The target was a bacteriocin immunity protein from Lacticaseibacillus.

Target sequence: MPKDTDYYQHISQLVSTALNDPDIAADQHLVALLRKVDAAAADNQKFYDDRRKFQPTVSLYALEHHNKVPAELLDLLKYVDTPNSWSGF

Starting binder sequence: SYVDEAIRQFKELLNAIRSGRLSDPPEIRSRLARAFRALMRSSAPAAKYILRFAKAVIDFLDALAKEGYATDDDLDLIMRLLEKYIKILENN

All structures and outcomes described here were computed, and none was measured in an experiment.

## Variant 1

Q9I/F53Y was expected to bind about as well as the starting design, which remained the reference. Binder position 9, in helix 1, made no lasting target contact as glutamine or isoleucine. In helix 3, Tyr53 lay against target Ser59 just as phenylalanine had.

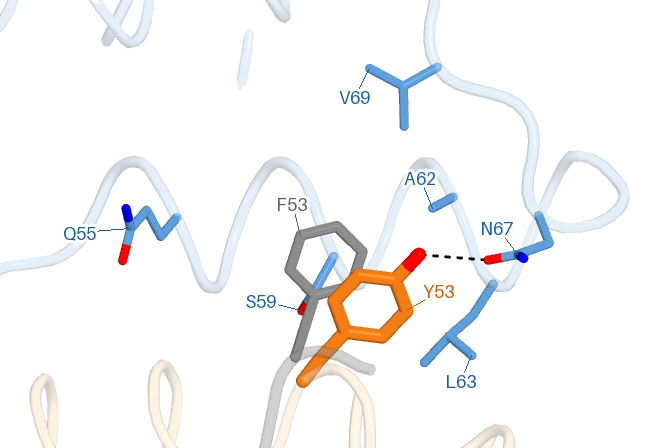
F53Y near target Ser59, Ala62 and Leu63, with the old side chain gray, the new one orange and target residues blue. The close-ups each come from a single predicted structure, whose polar contacts are dashed; the description keeps to bonds found in a majority of the models.

## Variant 2

Y49E/F53Y was expected to be a stronger binder and became the reference. In helix 3, Tyr49 had rested against target Asn67; Glu49 hydrogen-bonded to that amide and also touched target Leu63. Binder Tyr53 now reached target Ala62 and Leu63 as well as Ser59. Since F53Y had not helped in variant 1, the gain probably came from Glu49 or the pairing.

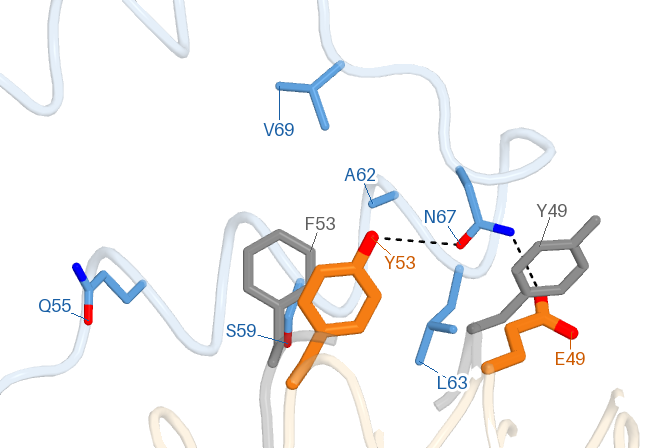
Y49E and F53Y beside target Ser59, Ala62, Leu63 and Asn67.

## Variant 3

E49L/L77G was expected to be a far weaker binder and was discarded. No reliable bound arrangement emerged, so new contacts could not be assessed. The edits removed Glu49's hydrogen bond to target Asn67 and the helix 4 leucine that had lain against target His29 and Lys53. Glycine may also have destabilized that helix.

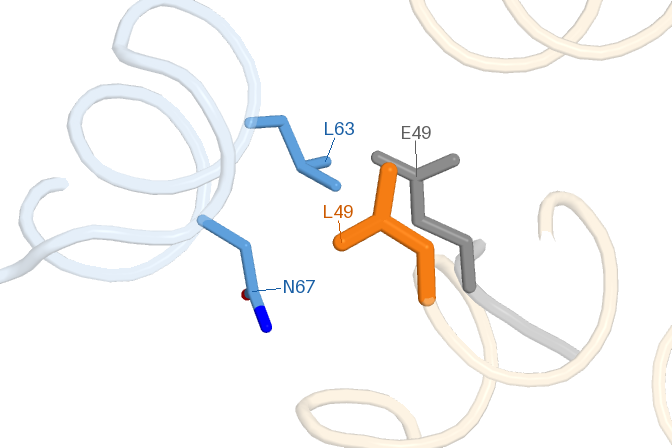
E49L near target Leu63 and Asn67.

## Variant 4

With V57L/K84T, predicted binding was essentially unchanged, and the reference stood. Binder position 57 only grazed the target with either side chain. In helix 4, Lys84 had spanned target Leu60, Leu63 and Glu64, whereas the shorter threonine reached only Leu63, suggesting that the longer reach was dispensable.

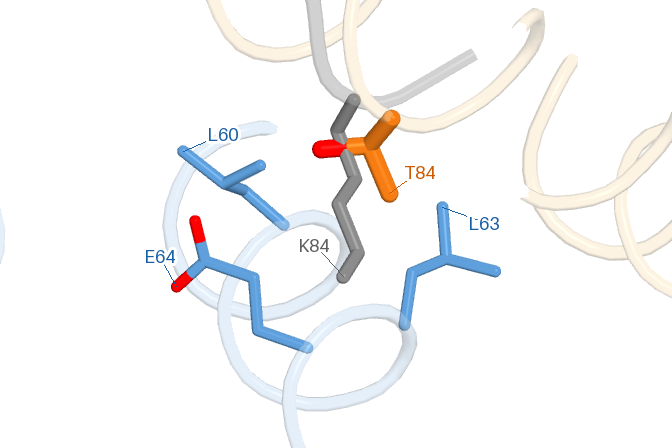
K84T beside target Leu60, Leu63 and Glu64.

## Variant 5

A56P/L81H was expected to bind more strongly and was carried forward. Binder Pro56, in helix 3, kept alanine's contact with target Gln55 and added one with target Pro56. In helix 4, His81 retained leucine's contact with target Leu60, reached Ser59 and hydrogen-bonded to the backbone of target Pro56. Both rings plausibly improved the fit around this proline, but their contributions were not separated.

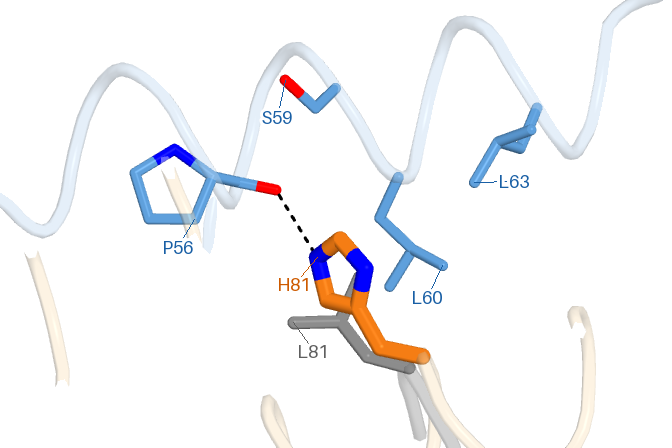
L81H among target Pro56, Ser59, Leu60 and Leu63.

## Variant 6

D59N/D62S left expected binding about the same and was not kept. In helix 3, Asn59 still lay against target Arg52 but lacked aspartate's salt bridge to it and hydrogen bonds to target Ser85 and Ser87. Binder Ser62 lost the hydrogen bond that aspartate had made to Ser87. These polar links appeared to add little, perhaps because water competed for them.

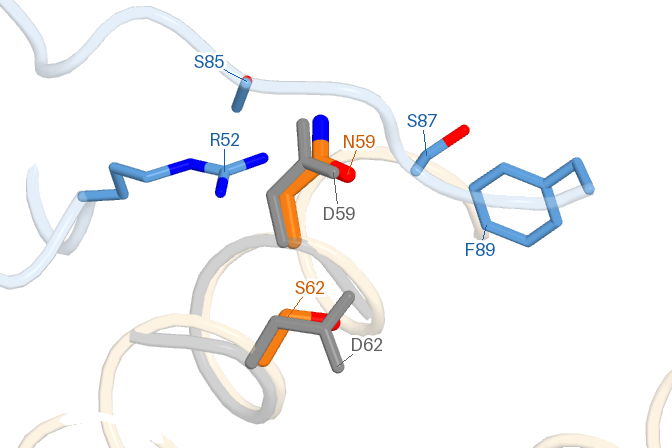
D59N and D62S near target Arg52, Ser85 and Ser87.

## Variant 7

A weaker binder was expected from R29I/E49A, so the reference was retained. In helix 2, Ile29 could not replace arginine's hydrogen bond to the backbone of target Gly88, and nearby binder residues lost contact with target Phe89. Binder Ala49 only brushed target Leu63 and Asn67, without glutamate's hydrogen bond. The Gly88 bond had also vanished harmlessly in variants 4 and 6, making E49A the likelier cause.

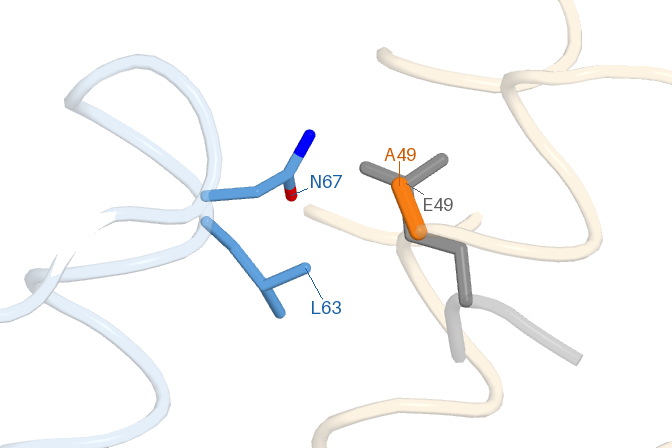
E49A near target Leu63 and Asn67.

## Variant 8

Y53F/H81Y was expected to be neither stronger nor weaker and was set aside. Binder Phe53 kept target Ser59 and Leu63 but lost tyrosine's contact with Ala62 and hydrogen bond to Asn67. Binder Tyr81 preserved histidine's bond to the target Pro56 backbone, added one to the Leu60 backbone and reached Leu63. Gains at one position may have offset losses at the other.

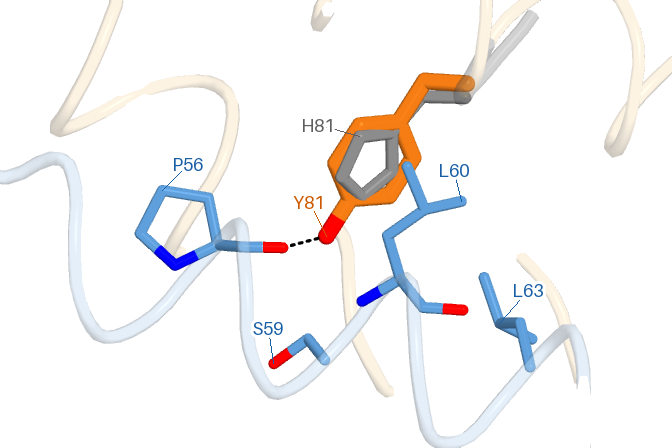
H81Y among target Pro56, Ser59, Leu60 and Leu63.

## Variant 9

K66R/L77D was expected to be a weaker binder and was dropped. In helix 3, Arg66 skimmed target Arg52 and the Pro83 loop, where lysine had made no lasting contact. Binder Asp77 formed a salt bridge with target Lys53 but gave up leucine's packing against His29, Lys53 and Pro56. Nonpolar bulk apparently suited this spot better than another charge.

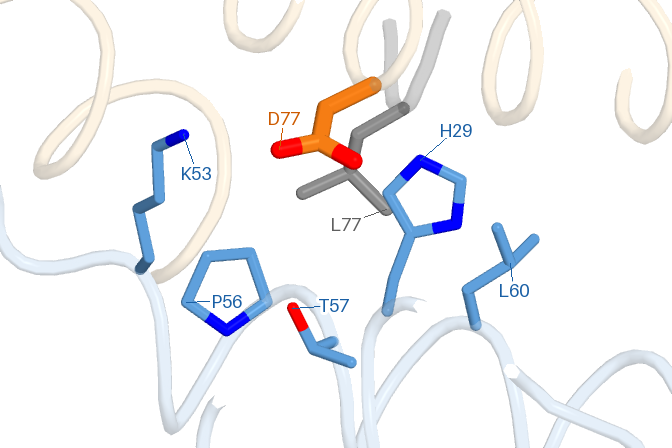
L77D beside target His29, Lys53 and Pro56.

## Variant 10

For E49Y/I58A, the expectation was a weaker binder, and the reference stayed. Binder Tyr49 touched target Leu63 and hydrogen-bonded to the backbone at Ala62 and Asn67, replacing glutamate's bond to Asn67. In helix 3, Ala58 lost isoleucine's contact with target Phe89. The decline fitted the earlier advantage of glutamate over tyrosine, though the smaller Ala58 may have contributed.

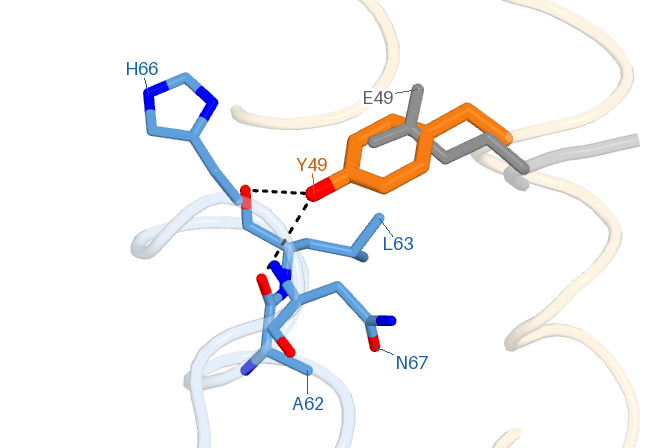
E49Y near target Ala62, Leu63 and Asn67.

## Variant 11

F60Q/A63I was expected to be a stronger binder and replaced the reference. In helix 3, Gln60 kept phenylalanine's contact with target Pro56 but not with Lys53. Binder Ile63 lay against target Arg52 and Pro83, where alanine had touched Arg51 and Arg52; its branched side chain plausibly filled this space better. Binder Tyr69, in a loop, gained hydrogen bonds to target Arg51, while helix 2 lost contacts with target Gly88 and Phe89.

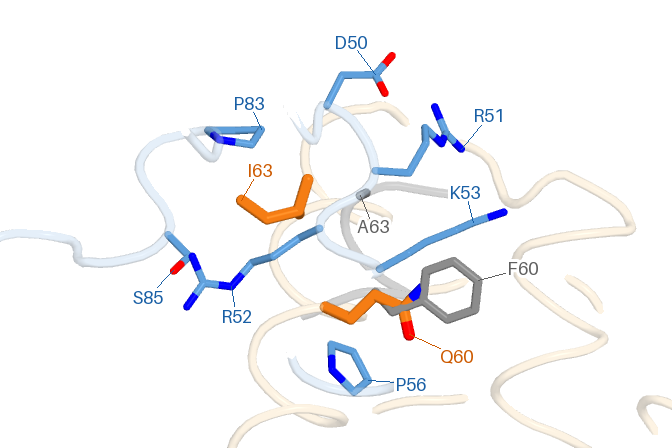
F60Q and A63I near target Arg51, Arg52, Lys53, Pro56 and Pro83.

## Variant 12

No real change in binding was expected for I63V/D73E, which was not adopted. Binder Val63 preserved isoleucine's contacts with target Arg52 and Pro83. In helix 4, Glu73 kept aspartate's salt bridge to target Lys53, although binder Asp74 lost its own. Both positions seemed to tolerate a size change that preserved their chemistry.

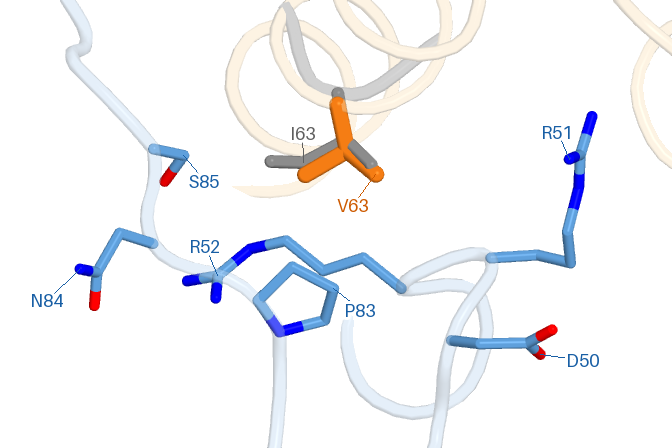
I63V beside target Arg52 and Pro83.

## Variant 13

E49M/D73V was expected to bind more weakly and was not carried forward. Binder Met49 touched target Asn67 in place of glutamate's contact with Leu63. Binder Val73 scarcely reached target Lys53, and both Asp73's and Asp74's salt bridges to that lysine disappeared. Leaving its charge unpartnered was a plausible cost, though the loss of Glu49 could also have mattered.

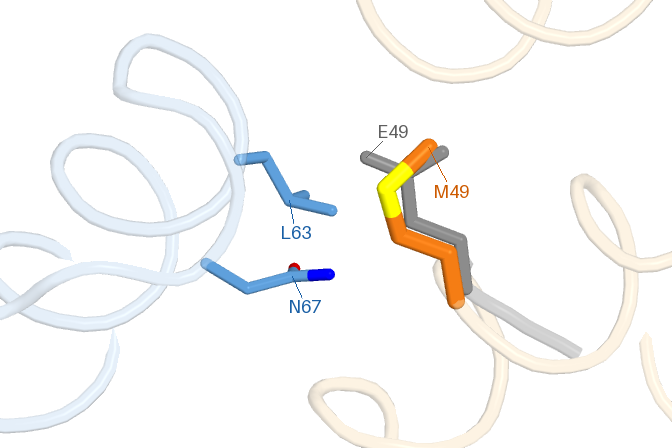
E49M near target Leu63 and Asn67.

## Variant 14

A far weaker binder was expected from D59E/D74W, and the reference held. Binder Glu59 maintained aspartate's packing and salt bridge with target Arg52. In helix 4, however, Trp74 made no lasting target contact, whereas aspartate had bridged target Arg51 and Lys53. Neighboring contacts from binder Tyr69 and Leu77 were also lost, pointing to D74W as the main cause.

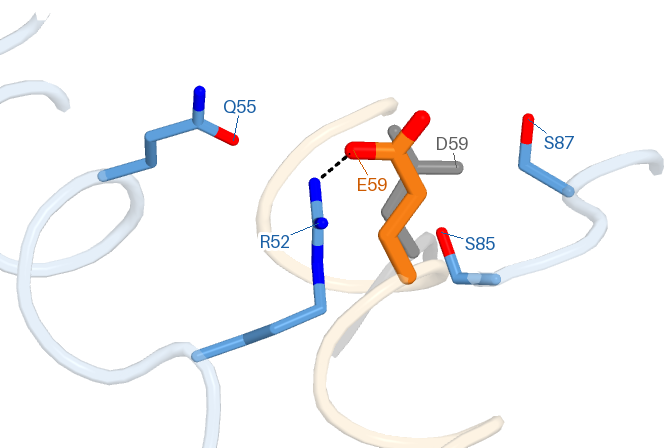
D59E near target Arg52, Gln55, Ser85 and Ser87.

## Variant 15

I50L/D74K was expected to be a much weaker binder and was discarded. The complex could not be modelled with confidence. Binder Ile50, in helix 3, had only grazed target Leu63, while Asp74 had paired with target Arg51 and Lys53. Repulsion between Lys74 and those positive residues was the likelier explanation.

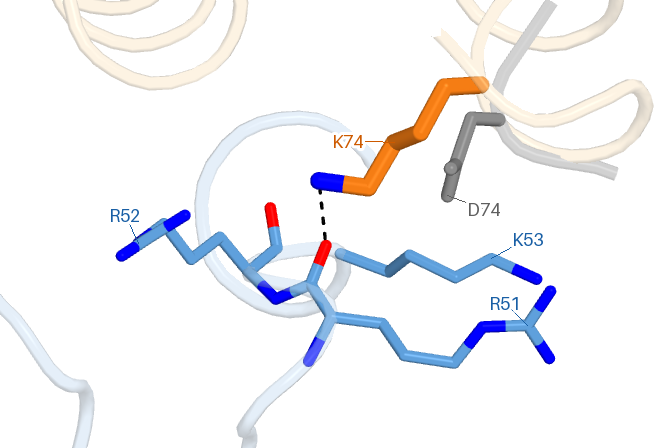
D74K near target Arg51, Arg52 and Lys53.

## Variant 16

P56G/H81N was expected to be a weaker binder, leaving the reference in place. Binder Gly56 only brushed target Gln55 and Pro56, against which proline had packed. Binder Asn81 kept target Leu60 but lost histidine's contacts with Pro56 and Ser59, including the backbone hydrogen bond. Both smaller residues probably left this surface poorly covered.

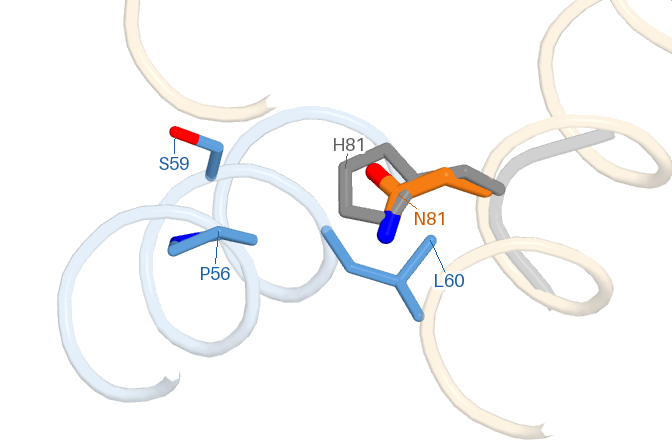
H81N beside target Pro56, Ser59 and Leu60.

## Variant 17

R52N/D74E was expected to bind comparably and was not retained. In helix 3, Asn52 lost arginine's marginal contact with target Asn67. Binder Glu74 kept the salt bridge to target Arg51 and packed against it, but no longer paired with Lys53. An acid reaching Arg51 thus seemed sufficient. Helix 2 regained contacts with target Gly88 and Phe89 without evident benefit.

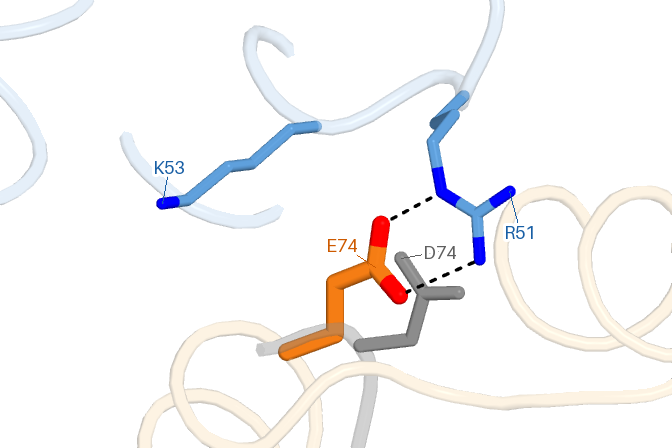
D74E beside target Arg51 and Lys53.

## Variant 18

Expected binding was again similar with Q60F/D74E, and the reference was kept. Binder Phe60 added target Lys53 to glutamine's contact with Pro56, while Glu74 bridged only to target Arg51. Since restoring phenylalanine made little difference, A63I probably accounted for the gain in variant 11.

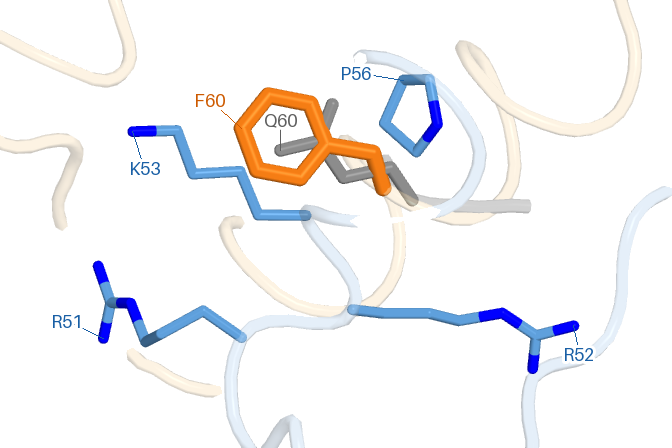
Q60F near target Arg52, Lys53 and Pro56.

## What the predictions favored

The best design was variant 11, carrying Y49E/F53Y/A56P/F60Q/A63I/L81H. It was expected to be a far stronger binder than the starting design, with a confidently modelled interface formed mainly by helices 3 and 4.

Final binder sequence: SYVDEAIRQFKELLNAIRSGRLSDPPEIRSRLARAFRALMRSSAPAAKEILRYAKPVIDQLDILAKEGYATDDDLDLIMRHLEKYIKILENN

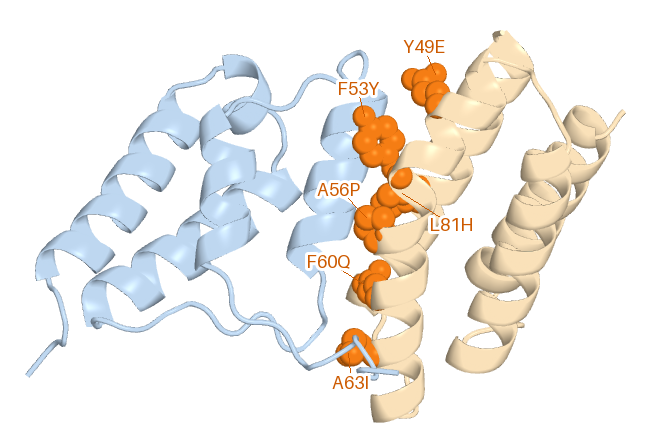
The final complex, with the target pale blue, the binder pale orange and side chains that differ from the start as orange spheres.

The predictions favored acids at binder positions 73 and 74, facing target Arg51 and Lys53; aspartate or glutamate served at either. Along the target helix from Gln55 to Leu63, they favored proline at binder position 56, leucine at 77, an aromatic ring at 53, and histidine or tyrosine at 81 to bond with the target backbone. Glutamate suited binder position 49, near target Leu63 and Asn67, and isoleucine or valine suited position 63, against target Arg52 and Pro83. Binder positions 59, 60, 62 and 84 tolerated the edits tried, and contact with target Phe89 appeared optional.

Because edits came in pairs, individual effects remained inferences. The predictions argued most clearly against lysine or tryptophan at binder position 74, and also against glycine or aspartate at 77, valine at 73, replacing Glu49, and shrinking positions 56 and 81 together.